Side-chain changes in a minibinder against a DUF222 protein

The target is a DUF222 domain-containing protein from Lentzea, possibly a single domain of it.

Target sequence: MDVVEVLDALAYHEKQVAYHQAQGLWILADYALACEGEEFFDAEIAAAMHWTSAWTSHQIALALDLASKLPRTLDALEKGEIDLYKARVLHDSTMPLSADLAAQVEERVLAKAEGRTGAQVRRLAGRVVMRVDPDGHVFDDPPPF

Starting binder sequence: SRELRLLAVIVRIQRMLSERGFSSDSRWKVWKIFDDFGESGAPVNDESKERLFEAISAVLRNDPVAEYTDEDRRELRRLLDAYVEASR

This is the structural model for those sequences.
């Protein structure tokens, strides 16, 4: 098997992983919203999935954000244009921003994410945030909900 | 809480739009309509429901890929009815 065939097969499977991760995030968002107000639902998820408490909390927050404020990021993950790490970078970097500013960051970062490592995407996201919100008032409005 | 019940309906709308092939740009515009409505402080009632339906419909009619069908309109109305109910 030549190198091109091996790399194509690897890329195909990586895109399948990203697709299924996007589906899991949809499910997690639905479950978290259905269980709102119930004690220990995070702990039930963590136990069932064998995730740490910190990872579980991050995955729930990510799922809710991608399913609402960041649909372009979720779409990119579903199509395998970005991986989960890059989706998380977009979530983390835009979480304190208004919907309009978050959308500007999302658009600019996604347009340049192809061919970049996760670390490069993180640095790019940081630069874009500084450009769209130079005054640093990132907590003026809480996320919707 | 009330905010989470409303978000739950918004996420159901987002999932419906995704399943029916509407673009992520259209889905973002729909999210923005809800975000702006929430910021406005306007009451959630039958009048605001109709304004939301009209605004969302305008976005979906202009989607570059998906067709906005009568079935889609009916489902959107059902989900907006749920939105009003969740606001109570």
């Amino acid at each position: 098997m030549d190198v091109v065939e091996v790399l194509d097969a690897l890329a195909y499977h990586e895109k399948q992983v990203a697709y299924h991760q996007a589906q899991g995030l949809w499910i997690l968002a639905d479950y978290a919203l259905a269980c709102e107000g119930e004690e220990f639902f995070d702990a039930e998820i963590a136990a069932a999935m064998h995730w740490t408490s910190a990872w579980t909390s991050h995955q729930i927050a990510l799922a809710l954000d991608l399913a609402s404020k960041l649909p372009r990021t979720l779409d990119a993950l579903e199509k395998g244009e970005i991986d989960l790490y890059k989706a998380r970078v977009l979530h983390d970097s835009t979480m304190p921003l208004s919907a309009d500013l978050a959308a500007q960051v999302e658009e600019r970062v996604l347009a340049k994410a192809e061919g970049r490592t996760g670390a490069q995407v993180r640095r790019l996201a940081g630069r874009v945030v500084m450009r769209v919100d130079p005054d640093g008032h990132v907590f003026d409005d809480p996320p919707p909900f | 809480s009330r905010e989470l019940r409303l978000l739950a309906v918004i996420v159901r709308i987002q999932r419906m739009l995704s399943e029916r092939g509407f673009s992520s740009d259209s889905r973002w515009k729909v999210w923005k309509i809800f975000d702006d409505f929430g910021e406005s402080g306007a009451p959630v009632n039958d009048e605001s429901k109709e304004r939301l339906f009209e605004a969302i419909s305008a976005v979906l009619r202009n989607d570059p890929v998906a067709e906005y069908t009568d079935e889609d309109r009916r489902e959107l109305r059902r989900l907006l009815d749920a939105y009003v109910e969740a606001s109570r």

All structures and shifts in binding described here are computed, and none has been checked by experiment.

1. The first round makes S1T+A8G+Q14H in the starting binder, for a large predicted loss. T1 keeps the backbone hydrogen bond to target E36, while H14 trades contact with target W26 for a hydrogen bond to the A67 backbone and packing on S68. G8 lacks the methyl group that rested on target L33. Glycine also destabilizes helices, making it a plausible culprit. The starting design remains the running best.

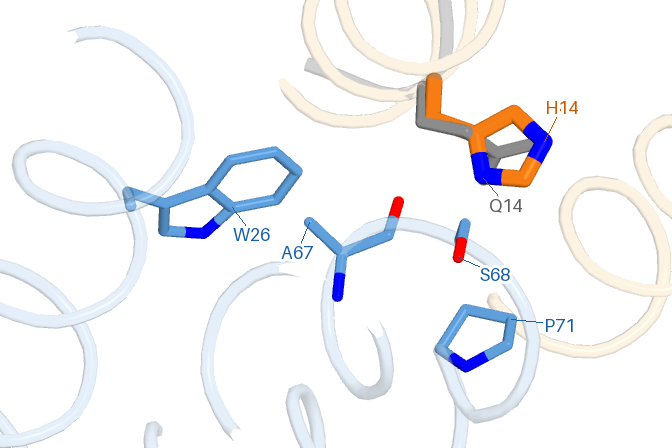
Q14H near target W26, A67, S68 and P71, with the old side chain gray, the new one orange and target residues blue. The close-ups each come from a single predicted structure, whose polar contacts are dashed; only those that persist from model to model count as bonds in the text.

2. With S1T+L7K, predicted binding is much weaker. In the binder's first helix, L7 lies against target L33, which K7 only grazes; a charged side chain is probably a poor partner for that leucine. T1 also lets go of target E36, and a new contact between binder W31 and target A99 does not compensate. Both changes are dropped.

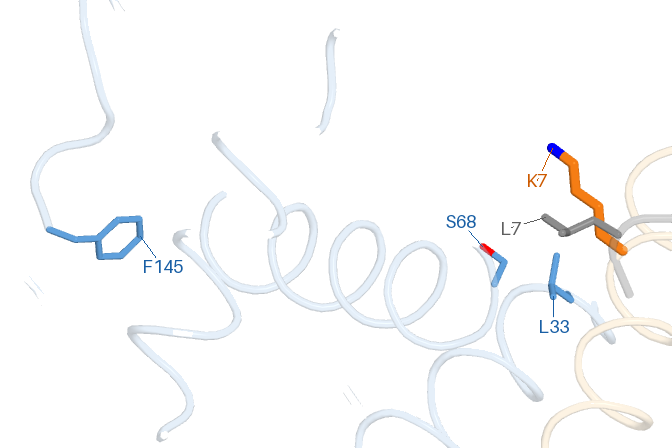
L7K beside target L33, S68 and F145.

3. V11I+W28A scores above the starting design. V11 touches target L33 and A67, whereas isoleucine, one carbon larger, also reaches L64 and S68, suggesting a better fill of this largely nonpolar patch. In the second helix, A28 keeps target P71 but gives up A103, and binder D35 now meets target A99. The credit cannot be divided, and the pair becomes the running best.

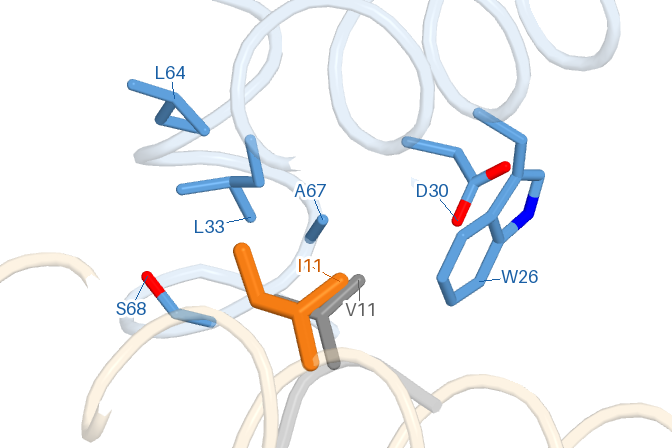
V11I among target L33, L64, A67 and S68.

4. The predicted effect of R5M+R15F+S24D is strongly negative. No reliable pose emerges, so only the old contacts offer clues. R5 just brushes target E36, R15 lies on W26, and S24 sits against P71, R72 and D75. Removing two positive charges and placing an aspartate beside D75 may suit this acidic target badly. None is kept.

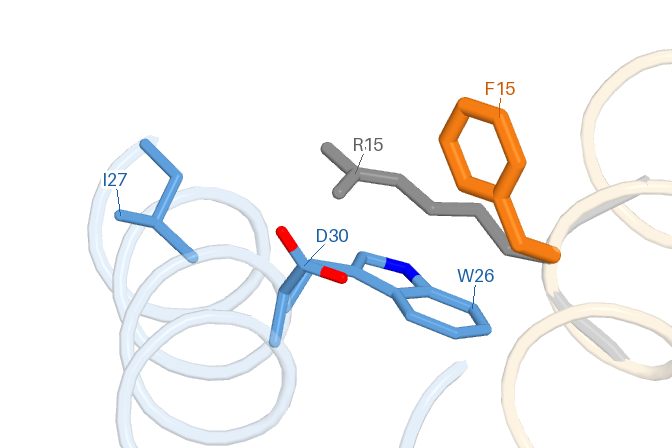
R15F near target W26, I27 and D30, with the variant laid onto the earlier design's pose.

5. Predicted affinity is lower for S18N+D25S. N18 rests on target W26 as the serine did, but S25 cannot replace the salt bridge from binder D25 to target R72. Binder R27 also loses its bridge to target D75. The missing charge pairs are the likeliest explanation, and the running best stands.

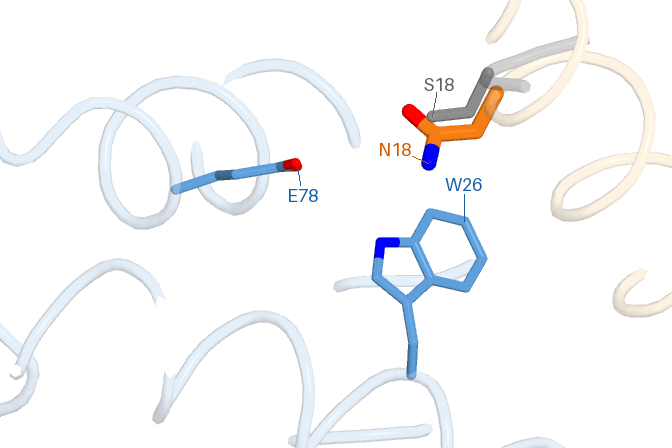
S18N with target W26 and E78.

6. S24A+W31Y gives a predicted loss. The binder settles in a different pose: A24 has no lasting contact where serine met target P71, R72 and D75, and Y31 leaves the S68 and K69 site for M130 and P134, hydrogen bonding to the P134 backbone. This shift makes either side chain hard to judge at its original site. The pair is set aside.

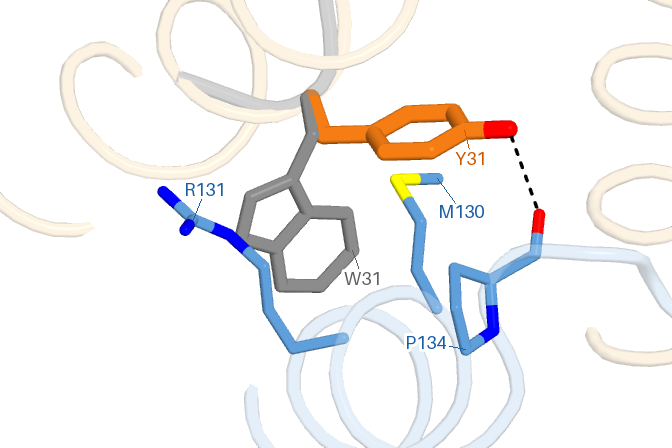
W31Y near target M130, R131 and P134, with the old binder laid onto the new pose.

7. W31Y+E39K brings a predicted gain. This time Y31 holds the tryptophan's contacts with target S68 and K69 and adds A99, although binder L7 slips off target L33. K39 skims target S98 and A99, where glutamate had no stable contact, and its positive charge may suit the acidic surface. Evidently tyrosine at 31 need not displace the binder. Both changes enter the running best.

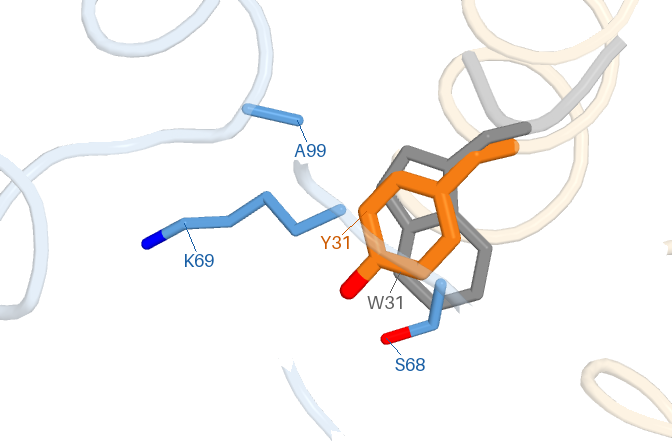
W31Y against target S68, K69 and A99.

8. The variant L7I+D36E scores below the running best. I7 packs against target F145, whereas leucine only grazed S68, and binder position 36 makes no lasting contact with either acid. The contacts do not explain the result, and neither change is retained.

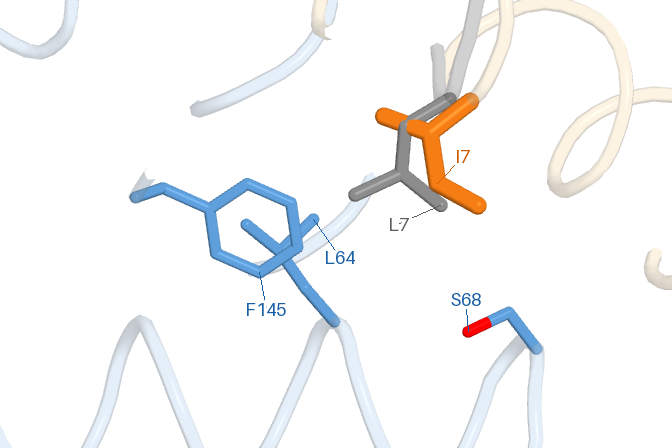
L7I with target L64, S68 and F145.

9. A large predicted loss follows A8V+S24F. The complex cannot be modelled with confidence. Both changes enlarge small residues that already touch the target, A8 at L33 and S24 at R72 and D75, so crowding is a reasonable guess. Valine is also less favorable than alanine in a helix. The running best is unchanged.

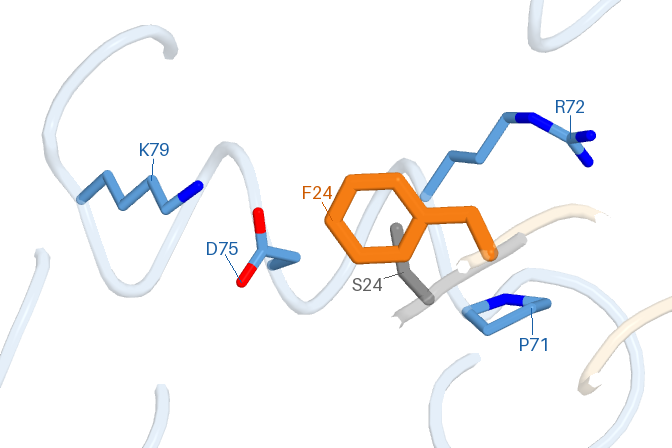
S24F near target P71, R72, D75 and K79.

10. For S24Y+Y31D+D35I, predicted affinity is far lower, again without a dependable pose. A bulky ring once more replaces the serine beside target R72 and D75. Aspartate at 31 removes the ring that covered target S68, K69 and A99, and isoleucine alters a second contact with A99. Any of these could contribute, and all are discarded.

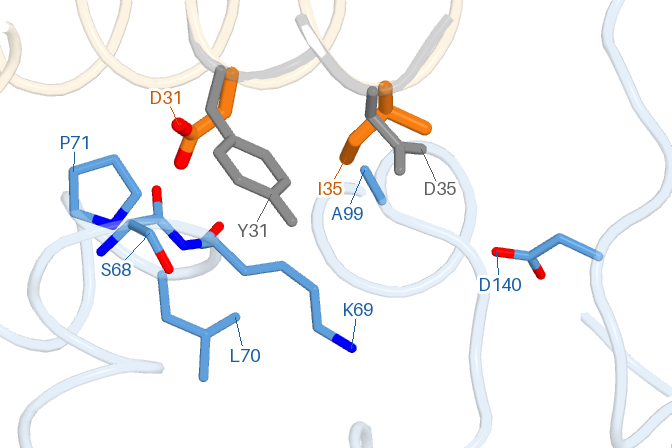
Y31D and D35I near target S68, K69, A99 and D140, with the variant laid onto the earlier design's pose.

11. Q14E+S24T makes predicted binding weaker. Q14 packs on target A67, but E14 only brushes W26, A67 and S68. T24 keeps target R72 and D75 and adds P71, while binder D25 ends up close to the like-charged target E107. Looser packing and repulsion may outweigh the extra contact. The design from round 7 remains the running best.

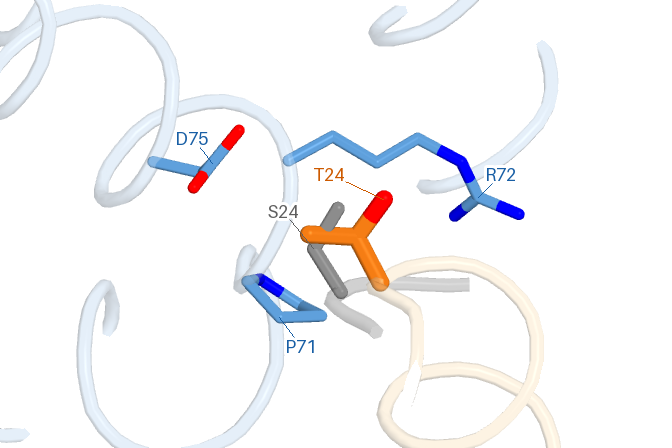
S24T against target P71, R72 and D75.

12. The predicted effect of L4R+L6Q+D35Y is positive. R4 reaches target E36, a suitable partner in charge, where leucine had no steady contact. Q6 lightly touches target P144 and F145. D35 met only target A99, but Y35 spans S98, A99, P143 and P144, and aromatic rings pack well against prolines. Binder E3, L7 and I10 also gather around target F145. Engaging the target's C-terminal tail probably helps, though no single change is isolated. All three join the running best.

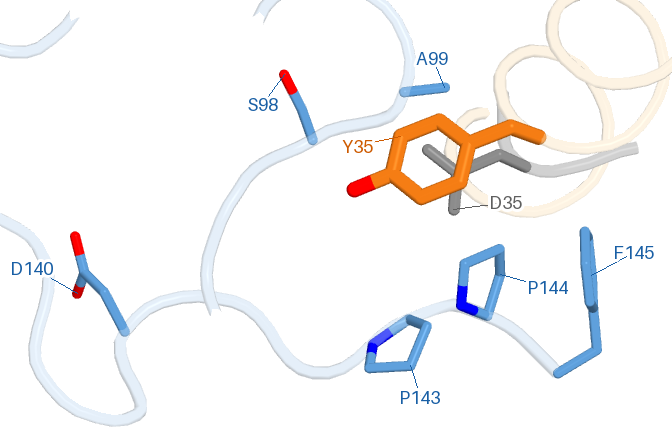
D35Y with target S98, A99, P143, P144 and F145.

13. S18R+S24A+G38A leaves predicted affinity about the same. R18 keeps target W26 and forms a salt bridge with E78, and binder R27 pairs with target D75. A38 packs on target P144 and F145, where glycine hardly reached P144. Against this, A24 loses target D75 and binder E3 loses F145. These shifts may cancel, and the changes are not adopted.

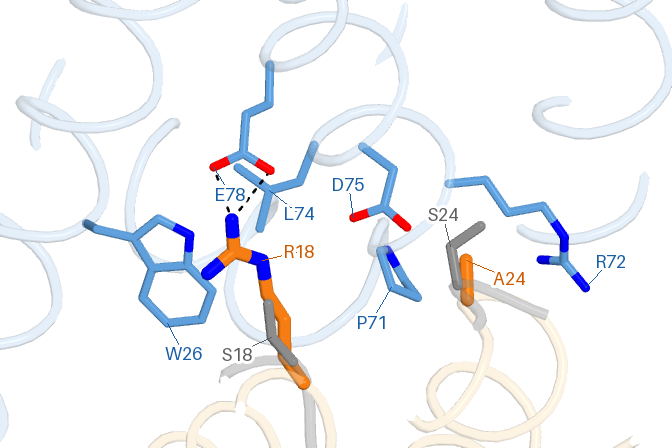
S24A and S18R with target W26, P71, R72, D75 and E78.

14. R4L+Y31F scores below the running best. L4 still touches target E36, and F31 keeps S68, K69, A99 and F145. Elsewhere, binder F34 comes off target F145, and binder K39 loses its hydrogen bond to the target P142 backbone. The arginine's charge or the tyrosine's hydroxyl may help hold the arrangement that grips the tail. R4 and Y31 stay.

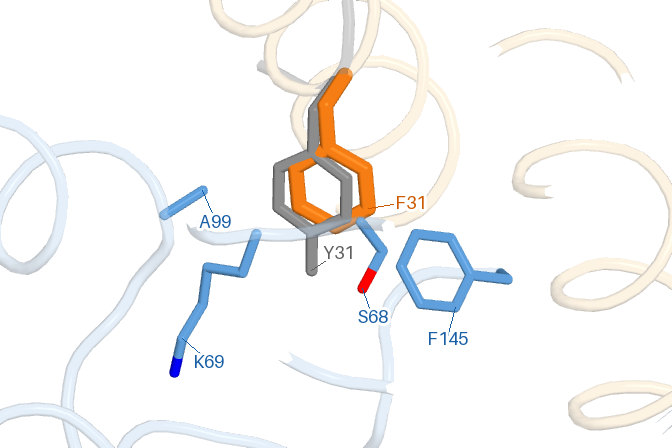
Y31F among target S68, K69, A99 and F145.

15. With S24A+G38A, predicted binding is essentially unchanged. A24 holds target R72 and D75 but not P71, A38 again meets P144 and F145, and binder E3 again leaves F145. This round differs from round 13 only in lacking S18R, so that arginine's salt bridge appears to add little. Alanine at 24 is tolerated here, despite round 6. The running best stays.

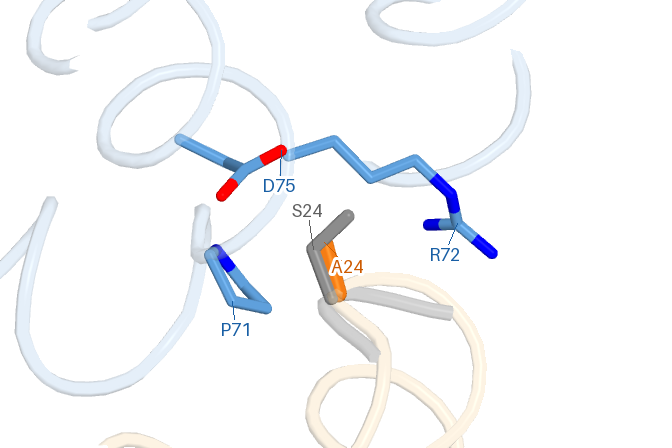
S24A beside target P71, R72 and D75.

16. R27L+G38A scores level with the running best. Leucine rests on target P71 as arginine did, suggesting that this contact needs only the hydrocarbon part of the side chain. A38 makes its usual contacts with the tail, and binder I11 adds target A29, without a clear benefit. Neither change is carried forward.

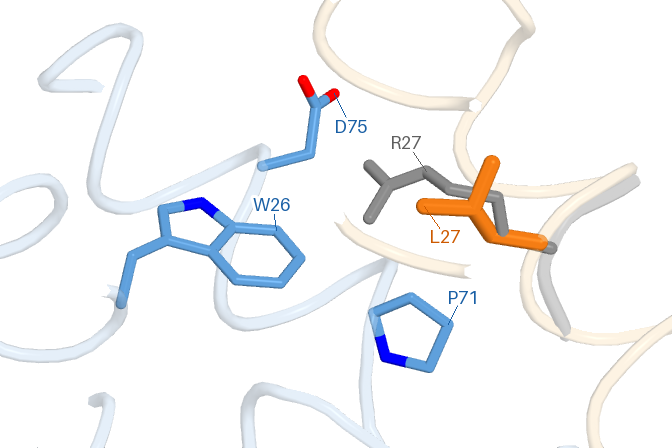
R27L near target W26, P71 and D75.

17. Y31D+G38W produces a large predicted loss. As in the other round containing Y31D, no trustworthy pose is found. Aspartate probably cannot replace a ring that bridges target S68, K69, A99 and F145, although tryptophan at 38 could also crowd target P144. Both are dropped.

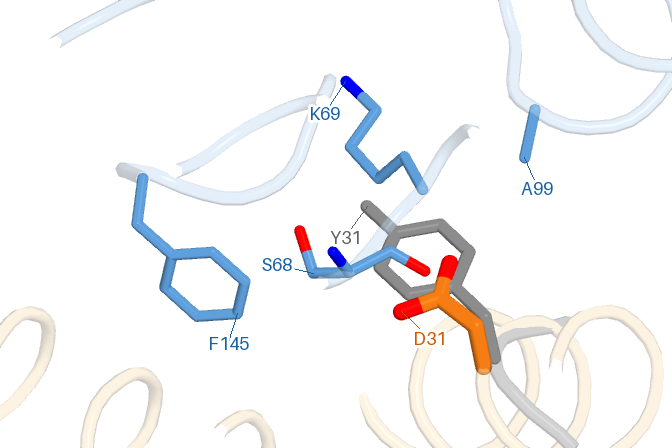
Y31D with target S68, K69, A99 and F145.

The best design overall comes from round 12 and carries L4R+L6Q+V11I+W28A+W31Y+D35Y+E39K. Its predicted binding is much stronger than that of the starting design, and its interface is modelled with confidence.

Final binder sequence: SRERRQLAVIIRIQRMLSERGFSSDSRAKVYKIFYDFGKSGAPVNDESKERLFEAISAVLRNDPVAEYTDEDRRELRRLLDAYVEASR

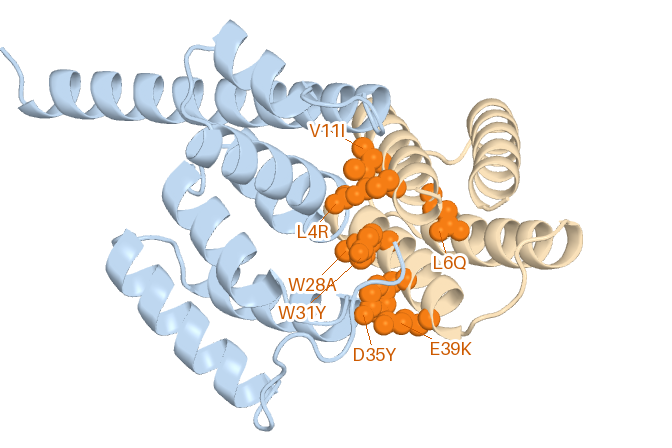
The final complex, with the target pale blue, the binder pale orange and side chains that differ from the start as orange spheres.

On the binder's first helix, the predictions favor compact nonpolar side chains facing the target's helices: A8 on L33, and I11 among L33, L64, A67 and S68. Charged partners flank them, with binder R4 at target E36 and binder R15 lying on target W26 and pairing with D30.

On the second helix, they favor a small residue at 24 against target P71, R72 and D75, and an acid at 25 to pair with R72. Small or aliphatic side chains suffice at 27 and 28 against target P71. Tyrosines at 31 and 35 link the target's S68, K69, S98 and A99 surface to its tail. There, binder L7, I10, Y31 and F34 surround target F145, while binder K39 hydrogen bonds to the target P142 backbone.

The predictions argue against glycine or valine at binder position 8, lysine at 7, phenylalanine at 15, an aromatic or acidic residue at 24, aspartate at 31, and loss of the acid at 25. Each was tried only alongside other changes, so these cautions remain inferences.